Designing a Minibinder for Carboxylesterase NlhH

A tryptophan, with its broad ring and a nitrogen able to donate a hydrogen bond, sits on a helix of our target, carboxylesterase NlhH from Rhodobacterales. The site around it mixes hydrophobic side chains, acidic groups and accessible loop backbone. Facing it is a helical minibinder of 75 residues.

The target sequence: MLYRGFSQDELEQEYSPRSMIGGDLTPYLDSYAALSAQHRAQMEVIGNVSYGDGTAQVLDFFPAKGAGAPLHVFIHGGYWQALSQNESAMMAPALVEAEQSFATLNYTLAPEARIGDMIEECRDALLWMAANAPDLGFDPSRITLSGHSAGAQLAAMVMATSADELARAGLRVRDVILISGVYDLEPISLTTVNDPLQLTPVEIHDLSPILHLPAPGPRYHVTVAERDTPEFIRQSRDYAELLRKAGHSVSFDLKKGMQHFDIIMHPGTFLPASQ

The starting binder sequence: MELTKDETKALLDAIAAFKQQGAEVRVEVKSKEDLDEVFKAAGYQWNPESPEMISLQNKLIKLYFKLRREEAARQ

Predicted complex (target, then binder):
């Protein structure tokens, strides 16, 4: 028995979200790519904007119609080893229709980068946005940061490690939306997901959000799908409770009828009603 | 004499497409070092993240949003 009494097979299944949809995630990933490409073709967008000098250190920016709009920044998942901003623009129409600017980030994947490097890249993307807010026309005092799956872990760690630096740069993150995330890296290190990651004990300790809570300030929205695995649901519930006990404004929402992959195709199911 | 908003956007779109093409090219050269010299000489074409390209993209972003704001103010 490994983590929490799981066998190896049980742990692999619990940390493979595809186990809840019959094993084949390809139709969902194809939909991500097709929807994102459609949105880029139909909407105003500045694509592949470099925030650093690495080929993966790019973002796509979808400006709001009006001046001084809030900015929503999204960090994609893929277990730190897959996807890009190219498959991650599903939210763009809903956000721009709600008069928000939207940025969807990319970052250097494993094994070319460590998860710690990815956290720094996401921080650097936000710092780039801060420096360019006057030109891009969004209101840096009204930032939402969101992440899906592995991207939720990255978003949480950016807040835990970099919130003061972001604030000094002029960004105020008002909302953090964490979607079907992971917050304890230990069980992942015991599965084949770890093969390209090769997590060390130091990394598991330093990069698990459950061990490094941010200071209170933003409203936290921890969301997970009803058809996520029991371990994804537990991880989200436990993290939300840790945030609540530490004095954060936090909500926890189990989204009925959704699963790990389709939850981000329906942004109205997890975006706060802020109109 | 100056770029219009639409011309500036077209250049930004061209840069975005060039970066996308570069990211999708995954040529692994297993041949001799002579081919390394050929790729180095052509690397300017295949380096969408050169300091010059990043600088140009940043300048065009600033110009595009300036022109975008000016157009909105005239409405």
């Amino acid at each position: 028995m490994l983590y929490r009494g799981f066998s190896q097979d049980e742990l692999e299944q619990e940390y493979s979200p595809r186990s809840m949809i019959g094993g084949d995630l390809t139709p969902y990933l194809d939909s991500y790519a097709a929807l994102s490409a459609q949105h880029r073709a139909q909407m105003e967008v500045i694509g592949n904007v470099s925030y650093g000098d690495g080929t993966a250190q790019v973002l796509d920016f979808f400006p709001a119609k009006g001046a001084g709009a809030p900015l929503h920044v999204f960090i994609h998942g893929g277990y730190w080893q897959a996807l890009s901003q190219n498959e991650s623009a599903m939210m763009a129409p809903a956000l721009v229709e709600a008069e928000q600017s939207f940025a969807t980030l990319n970052y250097t994947l494993a094994p070319e980068a460590r998860i710690g490097d990815m956290i720094e890249e996401c921080r650097d993307a936000l710092l780039w946005m801060a420096a360019n807010a006057p030109d891009l026309g969004f209101d840096p005092s009204r930032i939402t940061l969101s992440g899906h799956s592995a991207g939720a872990q990255l978003a949480a760690m950016v807040m835990a490690t970099s919130a003061d630096e972001l604030a000094r740069a002029g960004l105020r993150v008002r909302d953090v939306i964490l979607i079907s995330g992971v917050y304890d890296l230990e069980p992942i290190s015991l599965t084949t997901v770890n093969d390209p990651l090769q997590l060390t004990p130091v990394e598991i300790h330093d990069l698990s959000p459950i061990l490094h809570l941010p200071a209170p300030g933003p409203r936290y929205h921890v969301t997970v799908a009803e058809r996520d695995t029991p371990e994804f649901i537990r991880q989200s519930r436990d993290y939300a409770e840790l945030l609540r006990k530490a004095g954060h404004s936090v909500s926890f929402d189990l989204k009925k009828g959704m699963q790990h992959f389709d939850i981000i195709m329906h942004p109205g199911t997890f975006l706060p009603a802020s109109q | 004499m100056e770029l219009t908003k639409d011309e500036t956007k077209a250049l930004l779109d061209a840069i975005a497409a060039f970066k996308q093409q570069g990211a999708e090219v995954r040529v692994e050269v297993k041949s001799k070092e002579d081919l390394d010299e050929v790729f180095k000489a052509a690397g300017y074409q295949w380096n969408p993240e050169s300091p010059e390209m990043i600088s140009l993209q940043n300048k065009l972003i600033k110009l595009y949003f300036k022109l975008r704001r000016e157009e909105a103010a005239r409405q």

Every structure and every change in binding here is computed, with nothing measured in a laboratory. Each variant carries substitutions in the binder and is compared with the running best, initially the starting design.

Does E2K/E49F/N58Q make the predicted association with the target less stable? No, it becomes far more stable, and this variant becomes the running best. On the binder's third helix, Asn58 only grazes target Ser50 and Trp128, whereas the longer Gln58 rests against Trp128 and hydrogen-bonds to it and to target Asn132. Binder loop residue 49 lies against target Thr55 before and after, and position 2 makes no lasting contact. Glutamine's extra reach is a plausible explanation, though the substitutions arrive together and none can claim the credit.

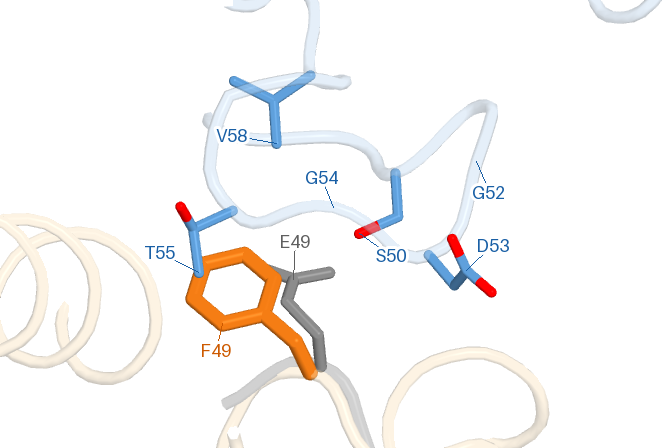
E49F near target Ser50, Asp53 and Thr55, with the old side chain in gray, the new one in orange and target residues in blue. Here and below, any dashes link polar atoms that lie close in one sampled model; the description keeps to bonds found in a majority of the models.

What is your best estimate: does M1I strengthen, weaken or preserve binding? It preserves it, by this prediction. The binder's first residue has no steady hold on the target as either methionine or isoleucine, and the running best stays as it is.

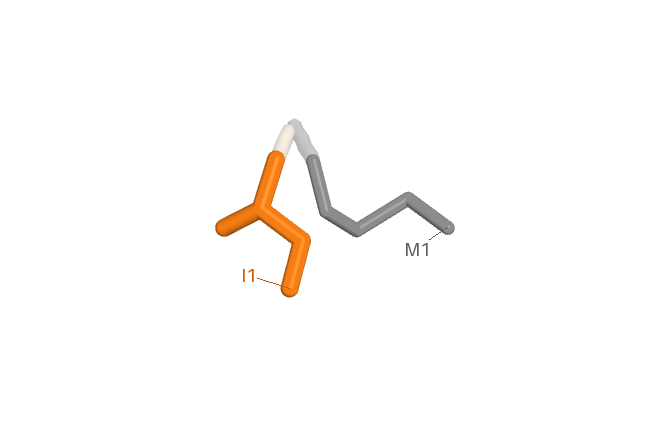
M1I, with no target residue close enough to be drawn.

Does V27K/W46F reduce the binder's predicted affinity? No, it raises it, and both substitutions are carried forward. Position 27 on the binder's first helix gains a charge, and loop position 46 gets a smaller aromatic ring. Neither engages the target before or after, so the contacts do not explain the gain.

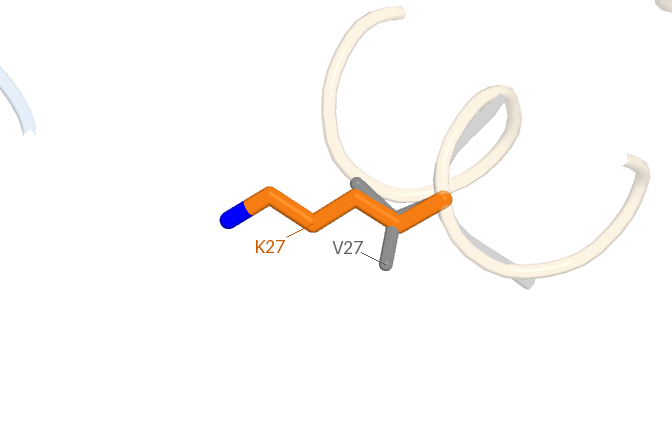
V27K, with no target residue near enough to appear.

Does Q20F make the modelled association less stable? No, stability is about the same. Gln20, on the binder's first helix, hydrogen-bonds to target Asn48 and Asn86. Phenylalanine cannot make those bonds but lays its ring against Asn86, which may compensate. The running best keeps glutamine.

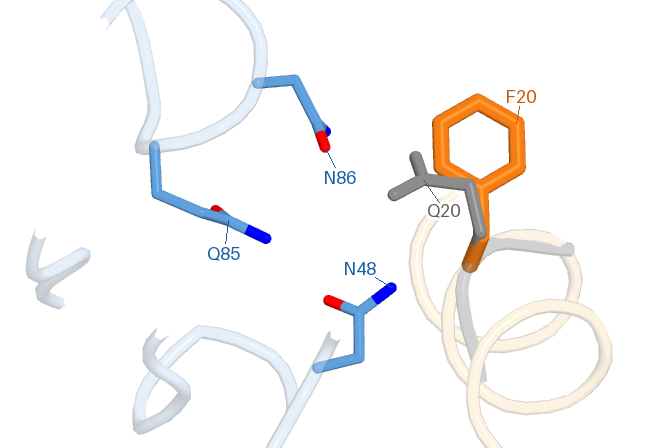
Q20F beside target Asn48, Gln85 and Asn86.

Would you expect F49W/F65Y/R69P to strengthen, weaken or preserve binding? It weakens it greatly, by this prediction, and is set aside. Phe65, on the binder's third helix, nestles among target Ile46, Phe61, Pro63, Asp135 and Leu136, while tyrosine keeps only the last two. Binder Pro69 loses the hydrogen bond from arginine to the backbone of target Asp135, and binder Trp49 still meets target Thr55. A hydroxyl may fit poorly in this largely hydrophobic patch, and proline may disturb the helix, but we cannot separate the effects.

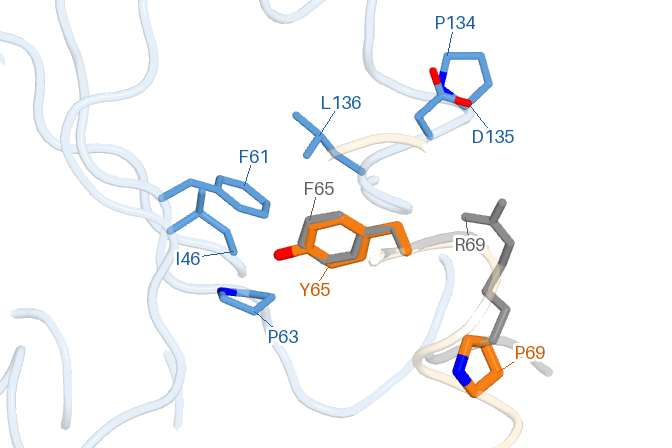
F65Y and R69P with target Ile46, Phe61, Pro63, Asp135 and Leu136.

Does D34E reduce the computed affinity? No, it raises it, and Glu34 joins the running best. This position on the binder's second helix has no steady target contact with either acid. Elsewhere, salt bridges appear from binder Arg26 to target Glu112 and from binder Lys32 to target Asp53, while binder Leu35 leaves target Thr55. The longer side chain seems to act indirectly, perhaps by changing how the binder settles on the site.

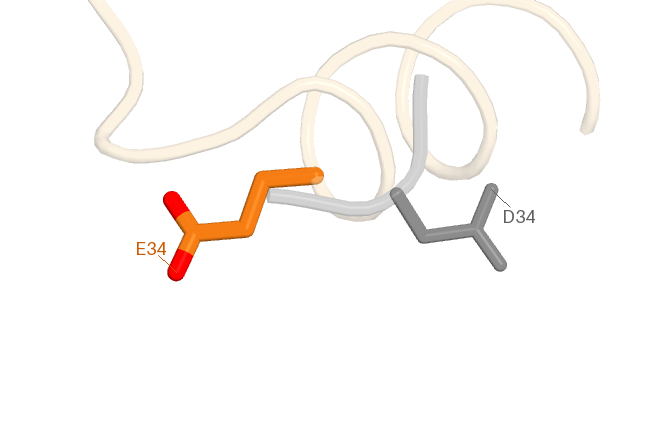
D34E, with the old binder laid onto the new pose and no target residue close enough to be drawn.

Does Q57H make the predicted complex less stable? No, stability is about the same. Gln57, on the binder's third helix, hydrogen-bonds to the target backbone at Asn48 and Ser50 and leans on Val49, whereas histidine only brushes that loop. Binder Lys19 gains a bond to the backbone of target Asn48, possibly offsetting the loss, and binder Leu12 parts from target Ile46. Glutamine stays.

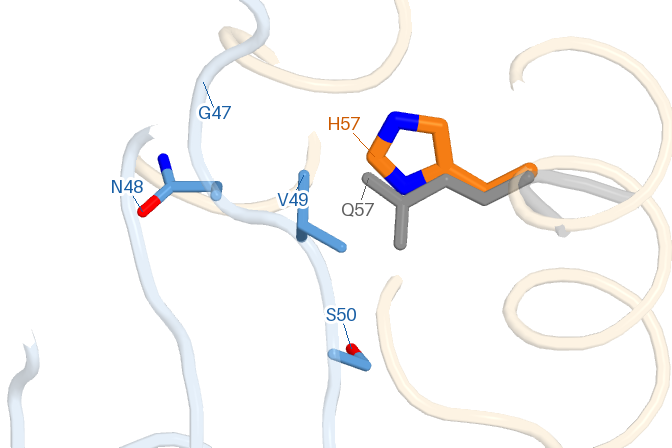
Q57H alongside target Gly47, Asn48, Val49 and Ser50.

Can you estimate whether L12M/Q57F/K62N strengthens, weakens or preserves binding? It weakens it sharply, by this prediction. In the running best, first-helix Leu12 touches target Ile46, Gln57 bonds to the target's loop backbone, and third-helix Lys62 lies against target Asp135. The variant cannot be placed on the target with confidence, so we have no new contacts to interpret and cannot single out a culprit. It is dropped.

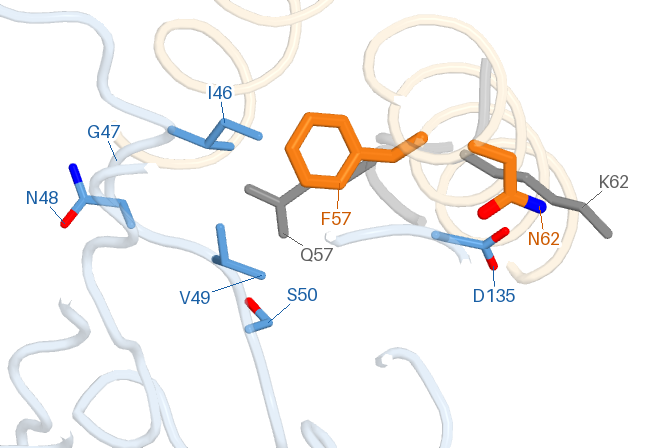
Q57F and K62N with target Ile46, Asn48, Val49, Ser50 and Asp135.

Does K40T/I54R reduce the predicted affinity? Yes, it reduces it, and neither substitution is kept. Ile54, on the binder's third helix, rests on target Ser50 and Asp53. Arginine touches target Ser50 and Gly52, bonds to the backbone of Tyr51 and pairs with Asp53, while binder Lys32 loses its own salt bridge to that aspartate. Position 40, on the second helix, stays clear of the target. The new contacts look attractive and do not readily explain the decline, although confining a flexible, charged side chain may carry a cost.

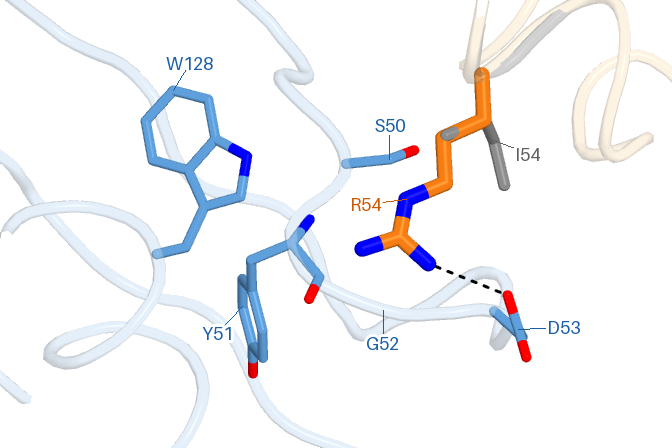
I54R among target Ser50, Tyr51, Gly52, Asp53 and Trp128.

Does A16G/K32D/K62R make the modelled association less stable? No, stability is about the same, and the running best stands. On the binder's first helix, Gly16 keeps the backbone bond to target Asn48 but loses alanine's contact with target Gly47. On the second, Asp32 gives up lysine's hydrogen bond and salt bridge to target Asp53 and sits near the like charge of target Glu112. Binder Arg62, however, adds a salt bridge to target Asp135, so gains and losses may cancel.

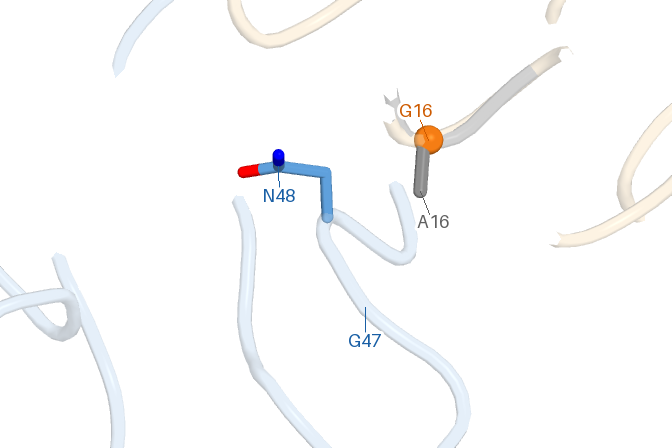
A16G next to target Gly47 and Asn48.

What would you estimate for A23D/F49S/K62I: is binding strengthened, weakened or preserved? Weakened, by this prediction, so the variant is left behind. Asp23, on the binder's first helix, gains a hydrogen bond to target Thr55, as does binder Arg26, but the small Ser49 merely skims the target loop where phenylalanine rested. Binder Ile62 still touches target Asp135, though without a complementary charge. Packing is also lost between binder Gln58 and target Trp128 and between binder Phe65 and target Asp135. The looser fit may outweigh the new bonds.

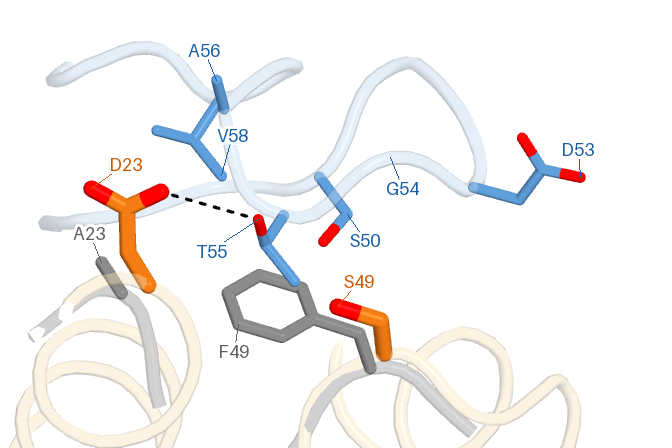
F49S and A23D around target Asp53, Gly54 and Thr55.

Does K19E/F49M reduce the binder's computed affinity? Yes, it reduces it greatly, and the running best is unchanged. The contacts give no explanation: first-helix Glu19 touches target Asn48 and bonds to target Ser50 just as lysine does, and binder Met49 still lies on target Thr55. Reversing a positive charge at a site with several acidic residues could be unfavorable, but that is an inference, and methionine may contribute too.

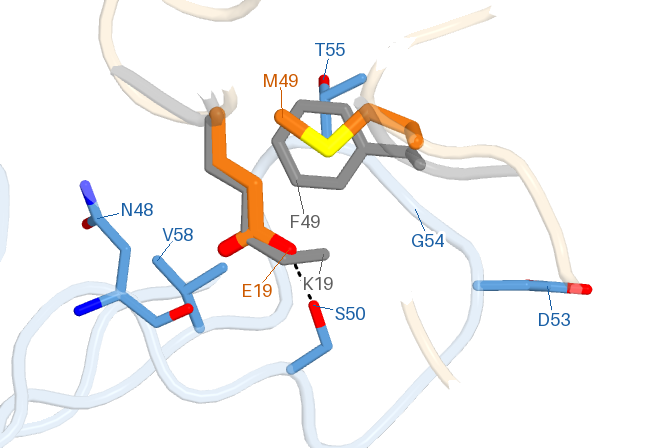
F49M and K19E with target Asn48, Ser50, Asp53 and Thr55.

Does K9Y/K19L/R68H make the predicted association less stable? Yes, it becomes less stable, and none of these is retained. Arg68, on the binder's third helix, pairs with target Glu44, lies against Pro63 and bonds to the backbone of Ala64, whereas histidine scarcely reaches Glu44. Binder Leu19 loses the bond to target Ser50. First-helix Tyr9 keeps lysine's contacts with target Val45 and Ile46 and, like binder Tyr64, gains packing against Glu44. Farther off, binder Gln58 trades target Asn132 for the Ser50 backbone, and target Asp53 loses its salt bridge with binder Lys32 and its contact with binder Ile54. Removing three basic side chains may cost more than the new packing returns.

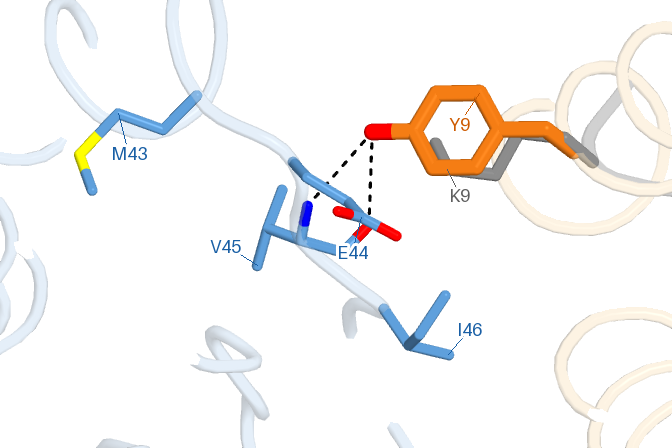
K9Y beside target Met43, Glu44, Val45 and Ile46.

Could you estimate whether F49N strengthens, weakens or preserves binding? It preserves it, by this prediction. Asparagine in this binder loop rests on target Thr55 as phenylalanine does, and binder Ile61 gains contact with target Trp128. The running best keeps Phe49, but its ring appears dispensable. That hints, without proving it, that the accompanying substitutions mattered more in earlier variants that changed position 49.

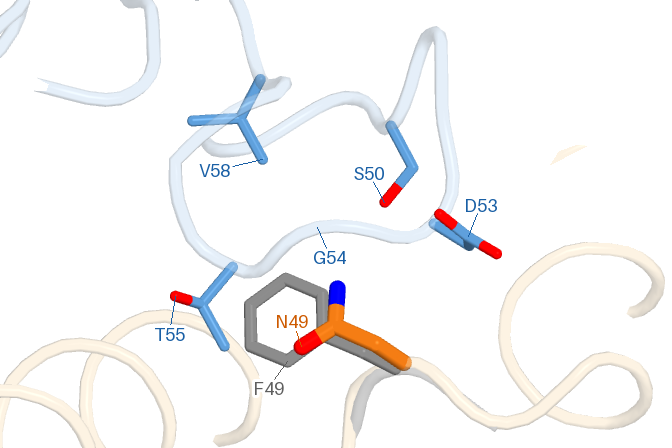
F49N near target Ser50, Asp53, Gly54 and Thr55.

Does F65R reduce the predicted affinity? Yes, it reduces it by a wide margin, and phenylalanine stays. Binder Arg65 forms a salt bridge with target Glu44, bonds to the backbone of Leu136 and still touches Pro63 and Asp135, but it gives up the packing against Ile46, Phe61 and Leu136. Binder Lys9 also stops leaning on target Ile46, and binder Gln58 loses its hold on target Trp128. Because this substitution comes alone, it is good evidence that new polar bonds cannot replace the nonpolar ring here.

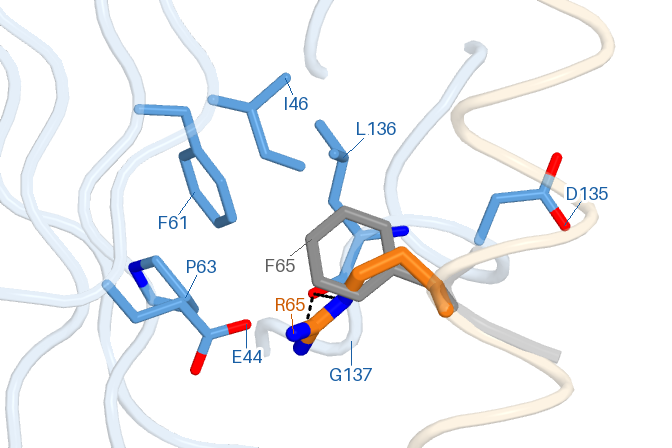
F65R among target Glu44, Ile46, Phe61, Pro63, Asp135 and Leu136.

The best design overall carries E2K/V27K/D34E/W46F/E49F/N58Q and is predicted to bind far better than the start, with a confidently modelled interface.

Its sequence: MKLTKDETKALLDAIAAFKQQGAEVRKEVKSKEELDEVFKAAGYQFNPFSPEMISLQQKLIKLYFKLRREEAARQ

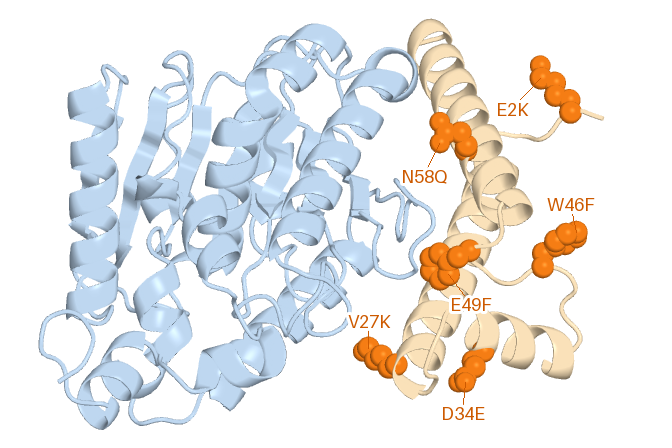
The whole final complex, with the target in pale blue, the binder in pale orange and side chains that differ from the start as orange spheres.

So what does this target want from a binder? The predictions favor a third helix that brings Phe65 to the hydrophobic patch of target Ile46, Phe61, Pro63 and Leu136, with binder Ile61 and Tyr64 also covering Ile46. On evidence from combined substitutions, they favor binder Gln58 reaching target Trp128 and Asn132, a compact hydrophobic Ile54, Lys19 at target Ser50, Arg68 paired with target Glu44, and Arg69 bonding to the target backbone. Away from the interface, they favor binder Glu34 and the pairing of Lys27 with Phe46.

Binder positions 20, 49 and 57 each tolerate at least one quite different side chain. The predictions argue most clearly against arginine at 65, and more tentatively against tyrosine there, proline at 69, arginine at 54, and removing the positive charges at 19 and 68. They give little reason to buy a new salt bridge or hydrogen bond at the price of established hydrophobic packing.